# Reading a Nanobody Interface One Change at a Time

Target, a DUF3299 domain-containing protein from Burkholderiales (possibly one domain of it): MHSPLSPFAPLAARADVVAWSVLTDIKTQIQNRRIVPVYTPAVAALNQKTQRLQGFMVPLGPGEQQRHFLLASVPPTCAFCTPGGPESMVEVRTREPVKYSLNAVVVEGKFHVLQNDPYGLYYRITEAVGVK
Binder, the starting nanobody: QVQLQESGGGLVQAGGSLRLSCAASGRTDSTKSMGWFRQAPGTEREFVAAINVILGGTYYADSVKGRFTISIDKAKNTVYLQMNSLKPEDTAVYYCAASESYVLSLDGPYWGQGTQVTVSS

Co-folded model of the target and the binder:
């Protein structure tokens, strides 16, 4: 759930995409002096399957044609949006480039629920393509 | 490659407040998370609070939830820890940490030199 007063209003619910509320409704715990995610059965059920996600692009490199970016539940430039972390982002590795947009985009690809990711990511979608 | 400078520590009576600052300099463009750990004499360094630099999400140790607030000023590359309702058990050296990981841990972050917080009863 993000701020109701943002000019970047909450993403409209879509039946064809995974809801951010499913991805963000997880707990963390301290394990071996690290903060680690405790995934729900709903999240685990998404693993290794084709999923569609809607969100805002956070580029990881220069240029308009993006092959590697984060997809976030709120725009990263929105001062009024509800803050988020790894539970509110998905690393996207595309099969075909996605043109950078300030508006929400939809991607489809193989979804991964990560364990012990070296950069602390929780979610990744691979072989992703942009969809309308 | 990241240098961290803490400030704002000191002596305060129980129930009081302090605000810690941590200014980051150097190669800060790869920093994904920042936060605070603390270490009291004779104990191990323990997690206090963390913030995701990209999306601003915050995380707190159970012992400080509701009393401490972490925030960031991205323009100044500075993270703050507002500590309210301080207790003698909060007495420790507070260390700023910065990491290239989206999740902060004891392994792999850059550390500041620490700032002493002393809460008298």

DUF stands for "domain of unknown function". The site considered here combined strand residues R34, I35, V58, P59, L70, A72 and M89 of the target with loop residues R33, L60, T82 to P86 and P118 to Y122. It offered greasy surface, several glycines and prolines, two arginines and exposed backbone. Nothing here was measured at the bench: every structure and every effect on binding is a computed prediction.

Binder residues are numbered sequentially along the chain. CDR1, CDR2 and CDR3 are its three variable loops. The starting design had no trustworthy modelled placement on the target, so its contacts could not be read. Each mutant carried one change to the current lead, the best design so far.

## L55N

The first mutant replaced the leucine at position 55, in CDR2, with asparagine. Predicted affinity fell, and L55 stayed. The change swapped a greasy side chain for a polar one of similar size. Neither version had a reliable modelled placement, so no contact can explain the drop.

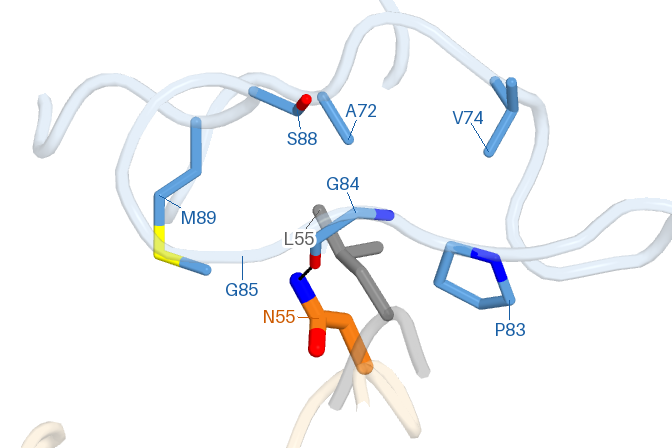
Close-up of L55N, with the old side chain in gray, the new one in orange and target residues, including P83, G85 and M89, in blue. Here and below, any dashes link polar atoms that lie close in one sampled model; the discussion ignores those that don't recur across predictions.

## N52L

Also in CDR2, N52 became leucine. Predicted affinity rose by a large margin, and the mutant became the current lead. The model now settled on a placement, in which L52 lay against G85 and M89 of the target. What N52 had been doing is unknown. A plausible reason for the gain is that leucine, unlike polar asparagine, offers a greasy surface to methionine.

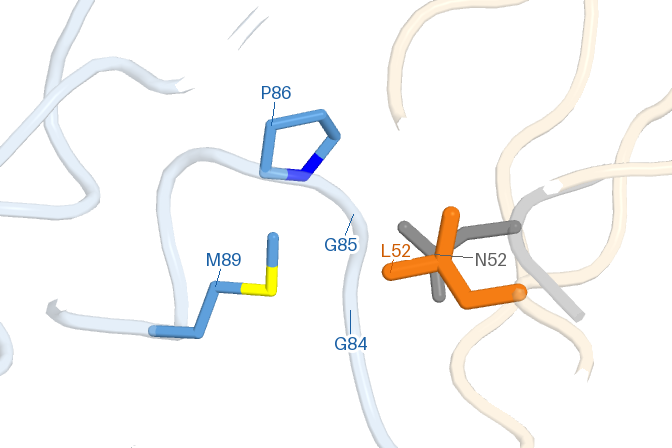
Close-up of N52L, with target residues G84, G85, P86 and M89.

## Y102V

This mutant exchanged the CDR3 tyrosine Y102 for valine. Predicted affinity fell steeply, so Y102 was kept. In the current lead, its side chain rested among the target's L70, M89, Y119 and L121, while its backbone hydrogen-bonded to the backbone of Y119. With V102 the model lost its grip on any one placement. Valine is greasy too, but it is much smaller and has no aromatic ring, which probably left this pocket of contacts poorly filled.

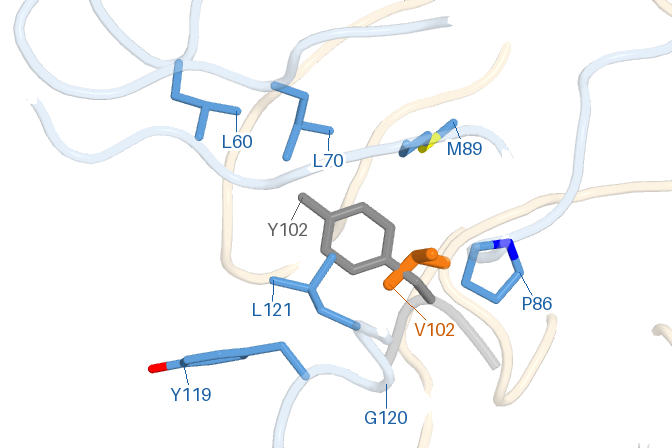
Close-up of Y102V, with target residues including L70, M89, Y119 and L121.

## L106Q

Near the end of CDR3, L106 was changed to glutamine. The result was a large fall in predicted affinity, and L106 remained. The leucine had touched the target's R33, and its backbone had formed a hydrogen bond with the backbone of the same arginine. The mutant had no dependable placement. Glutamine has a backbone as well, so the likelier loss was the greasy contact of leucine with the carbon chain of R33, though the model does not prove it.

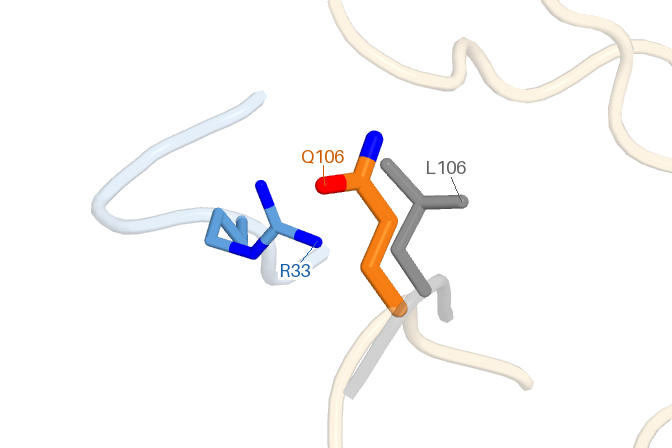
Close-up of L106Q, with target residue R33.

## T58I

At the far end of CDR2, T58 became isoleucine. Predicted affinity dropped sharply, and the threonine stayed. T58 had made one notable contact, a backbone-to-backbone hydrogen bond with the target's P83. No firm placement survived the change. The side chain took no part in that bond, so the contacts do not directly explain the loss; the extra greasy bulk may have disturbed the fit.

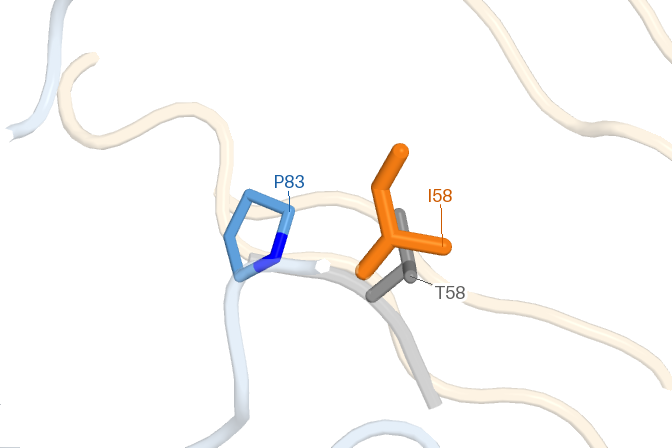
Close-up of T58I, with target residue P83.

## Y102L

Position 102 was changed again, this time to leucine. Predicted affinity fell far below that of the current lead, which kept its tyrosine. The contacts at stake were the same: L70, M89, Y119 and L121 of the target around the side chain, plus the backbone bond to Y119. Leucine is larger than valine, yet the modelled placement was again lost. Greasiness alone therefore seems not to be enough, and the broad aromatic ring is the likely difference.

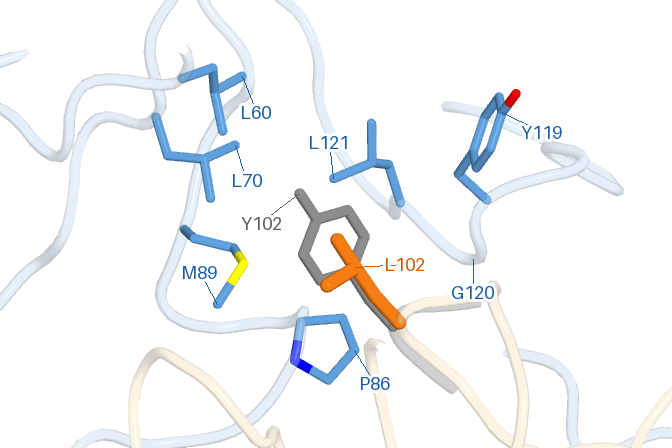
Close-up of Y102L, with target residues including L70, M89, Y119 and L121.

## L55G

Here L55 in CDR2 was cut back to glycine. The outcome was a large fall in predicted affinity, and the change was dropped. With a placement now available, L55 could be seen resting against the target's V58 and M89. The glycine mutant had no credible placement. Glycine has no side chain to cover those two greasy residues, and its added flexibility may also have hurt.

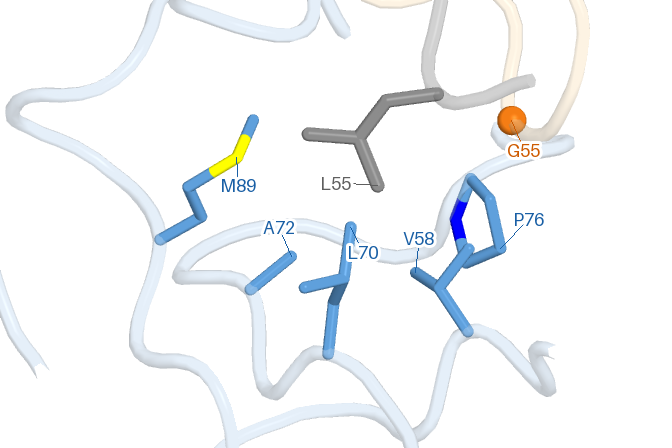
Close-up of L55G, with target residues including V58, L70 and M89.

## S101A

In CDR3, S101 was changed to alanine, which amounts to removing one hydroxyl group. Predicted affinity fell heavily, and S101 stayed. The serine side chain had hydrogen-bonded to the backbone of the target's Y119 and also touched that residue. Alanine is nearly the same size but cannot make the bond, which is the probable reason the modelled placement fell apart.

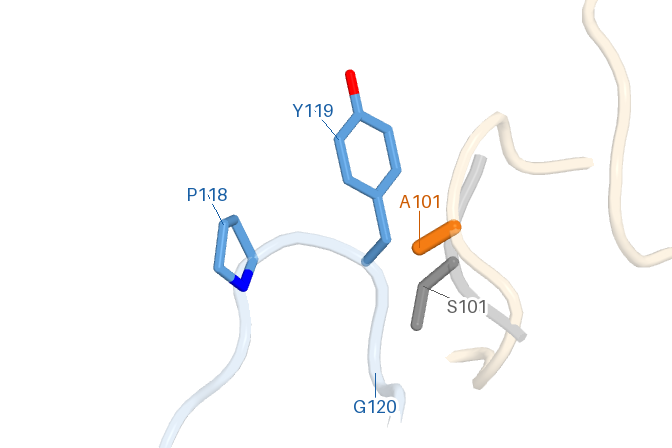
Close-up of S101A, with target residues P118, Y119 and G120.

## T58L

Leucine was the next replacement for T58. Once more predicted affinity fell by a large amount, and the current lead was unchanged. The backbone bond to the target's P83 was again the only contact on record, and again no stable placement remained. Isoleucine and leucine differ in shape but share greasy bulk, so this spot appears to prefer something smaller and more polar.

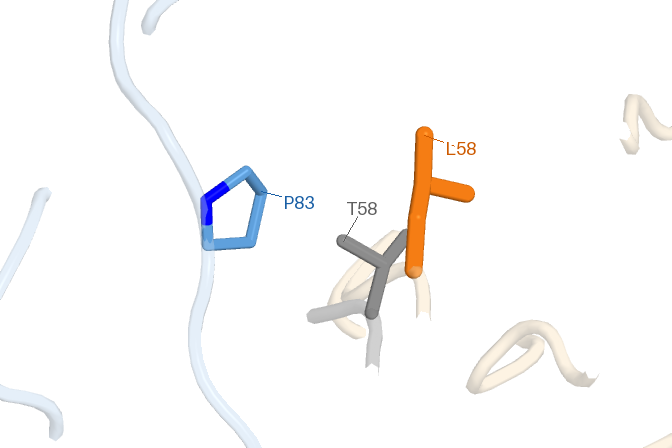
Close-up of T58L, with target residue P83.

## S105Y

The small CDR3 residue S105 gave way to tyrosine. Predicted affinity went down sharply, and the serine was retained. S105 had sat against the target's R34, and its side chain had hydrogen-bonded to the backbone of I35. The mutant gave no usable placement. Tyrosine also carries a hydroxyl, so its much greater size is the more likely problem.

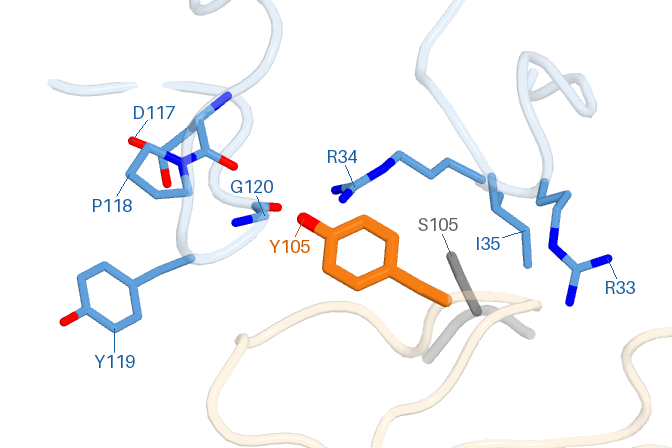
Close-up of S105Y, with target residues including R34, I35 and Y119.

## G56W

The next mutant put tryptophan, the largest side chain, in place of G56 in CDR2. Predicted affinity fell, though less severely than in the mutants that lost their placement, and G56 stayed. The glycine had only grazed the target's P83; the tryptophan grazed P76 and P83. A big aromatic side chain that gains so little contact probably remains largely exposed to water, at some cost.

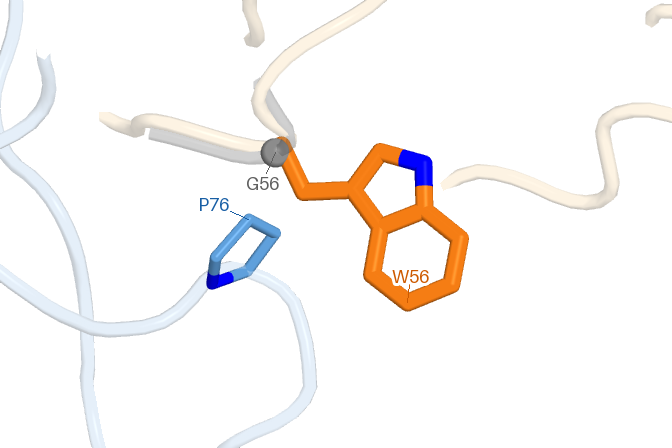
Close-up of G56W, with target residue P76.

## V103Q

At the middle of CDR3, V103 became glutamine. Predicted affinity rose by a large margin, and Q103 joined L52 in the current lead. The valine had touched the target's I35, P86, G120 and Y122. The glutamine kept I35 and formed a hydrogen bond with Y122, while nearby D107 of the binder gained a backbone-to-backbone hydrogen bond with R33. Fewer greasy contacts accompanied a better prediction, perhaps because a polar side chain can satisfy the tyrosine in a way valine cannot.

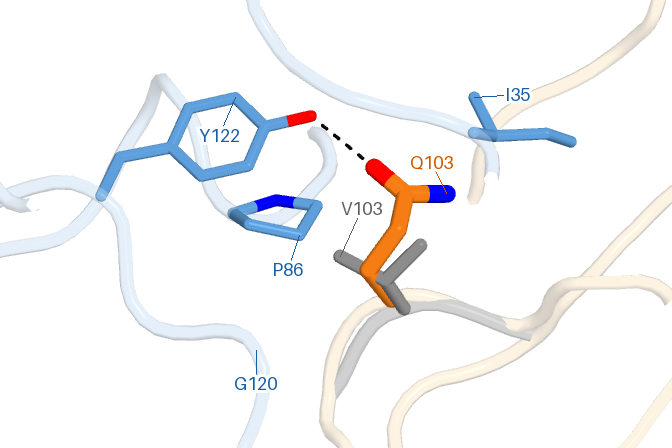
Close-up of V103Q, with target residues I35, P86, G120 and Y122.

## S101A, with L52 and Q103 in place

Alanine was tried again at position 101, now in the improved lead. Predicted affinity fell, though not as far as before, and S101 was kept. The serine side chain now hydrogen-bonded to the backbone of both Y119 and G120 on the target. Alanine still touched Y119, and the binder's Q103 picked up contact with G120, but the serine's bonds were gone. This time the placement held, which makes the missing hydrogen bonds the natural explanation.

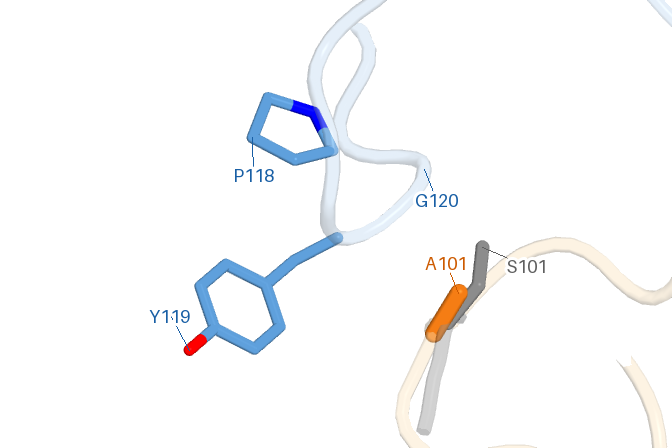
Close-up of S101A in the later lead, with target residues P118, Y119 and G120.

## Q103Y

Q103 was then replaced by tyrosine. Predicted affinity fell by a large amount, and the glutamine stayed. It had been touching the target's I35 and hydrogen-bonding to Y122. No convincing placement remained with Y103. Tyrosine can form hydrogen bonds too, so its bulk and rigid ring are the likelier obstacle; the two residues that had given a placement here, valine and glutamine, are both smaller.

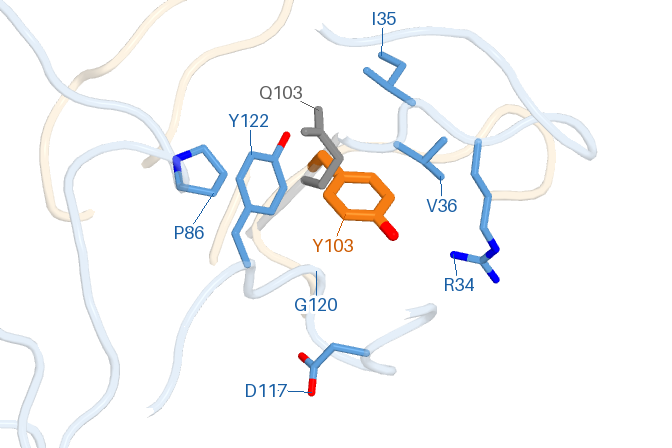
Close-up of Q103Y, with target residues including I35, P86, G120 and Y122.

## Y102E

Glutamate took the place of Y102. A steep fall in predicted affinity followed, and the tyrosine was retained. In this lead Y102 lay against L70, M89 and L121 of the target and kept its backbone bond to Y119. The mutant lost its modelled placement. Glutamate lacks the ring and brings a negative charge to a greasy setting, a poor match on both counts.

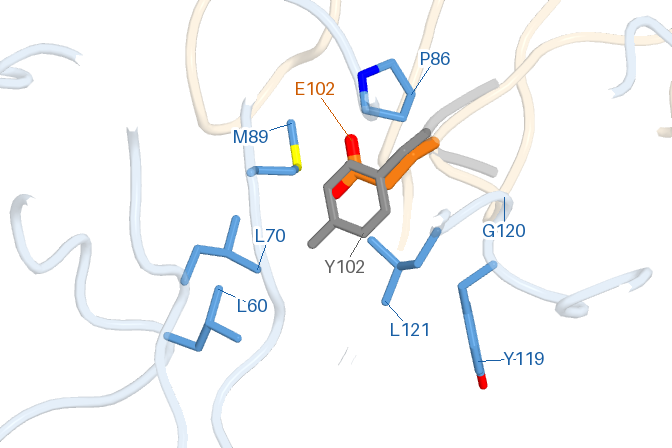
Close-up of Y102E, with target residues including L70, M89, Y119 and L121.

## L55N, with L52 and Q103 in place

The change that opened this series was repeated on the improved lead: L55 to asparagine. Now predicted affinity rose, a plain rather than a large gain, and N55 was carried forward. Where L55 had touched V58 and M89 of the target, N55 touched P83. The binder's I54 gained contact with V58, while Y102 lost contact with M89. The neighboring isoleucine may have taken over part of the greasy role, but the contacts do not settle why the balance was favorable.

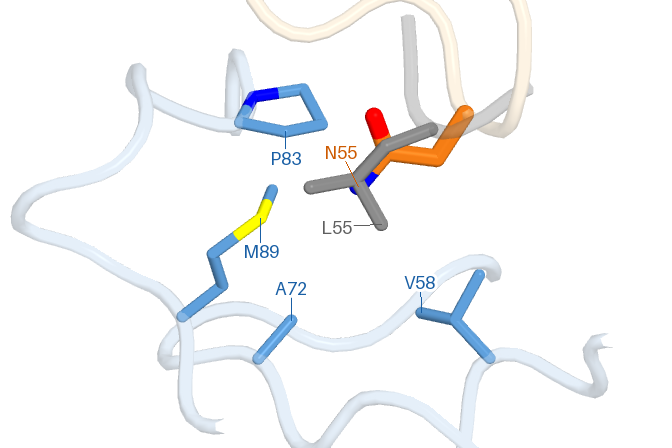
Close-up of L55N in the later lead, with target residues V58, A72, P83 and M89.

## N55V

The new asparagine was changed to valine. Predicted affinity fell, and N55 remained. Its contact with the target's P83 gave way to faint touches on V58, L70 and M89. Elsewhere in the binder, T58 gained a backbone bond to G84 and Y102 regained M89, but I54 lost V58 and Y102 lost its side-chain contact with Y119. Valine is greasy but short, and probably reached these residues too weakly to repay the losses.

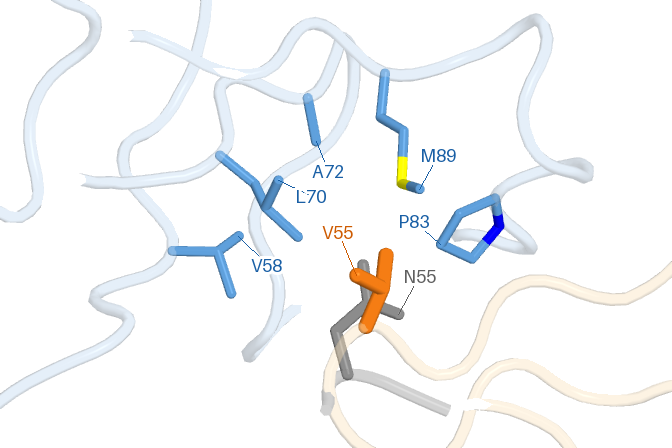
Close-up of N55V, with target residues including V58, L70, P83 and M89.

## G56L

Leucine was placed at G56. Predicted affinity was essentially unchanged, and the current lead kept its glycine. Both residues made only marginal contact with the target's P83. A side chain that finds no new partner would be expected to matter little.

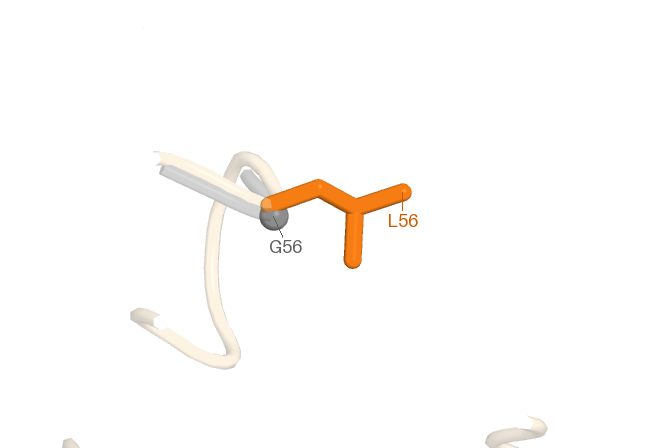
Close-up of G56L, where no target residue lies close enough to be drawn.

## The best design and what the site wants

The best design carried three changes from the start, N52L, L55N and V103Q, and its predicted affinity was far higher: QVQLQESGGGLVQAGGSLRLSCAASGRTDSTKSMGWFRQAPGTEREFVAAILVINGGTYYADSVKGRFTISIDKAKNTVYLQMNSLKPEDTAVYYCAASESYQLSLDGPYWGQGTQVTVSS

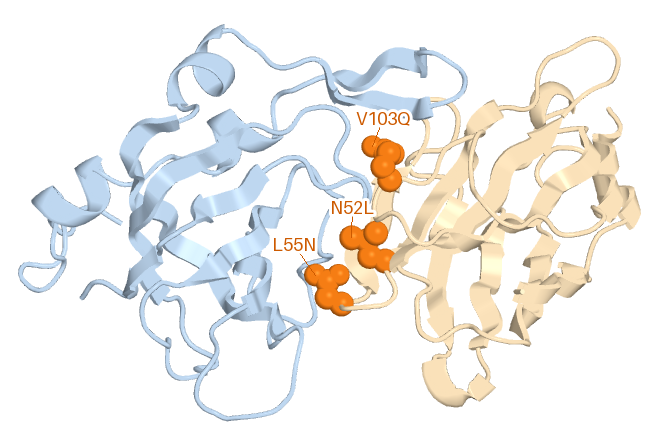
The whole final complex, with the target in pale blue, the binder in pale orange and the side chains that differ from the start as orange spheres.

The predictions favor a binder whose CDR3 does much of the work. Position 102 wants tyrosine: valine, leucine and glutamate all failed to hold a placement among L70, Y119 and L121 of the target. Position 101 wants a small side chain that can hydrogen-bond to the backbone of Y119 and G120, and serine outdid alanine in both leads. Position 103 favors glutamine, which reaches I35, G120 and Y122; valine was weaker and tyrosine much worse. At 105, small serine suited R34 and I35 where tyrosine did not, and at 106 leucine beat glutamine beside R33.

In CDR2, position 52 favors greasy leucine against G85 and M89. Position 58 favors threonine over bulkier, greasy isoleucine or leucine. Position 55 depends on its surroundings: asparagine was worse than leucine in the starting design but better once L52 and Q103 were present, and which of those two mattered is unknown. Glycine and valine each did worse there than the lead they were tested in. Position 56 offers little to gain, and tryptophan is best avoided.

The final model also places the binder's K32 on Y119, F47 on I35, Y59 on G85 and P86, and D107 on R33. None of these was varied, so their importance remains untested. Overall, the predictions favor an aromatic ring in the greasy pocket, small or polar side chains near exposed backbone, and caution with bulk wherever the fit is already close.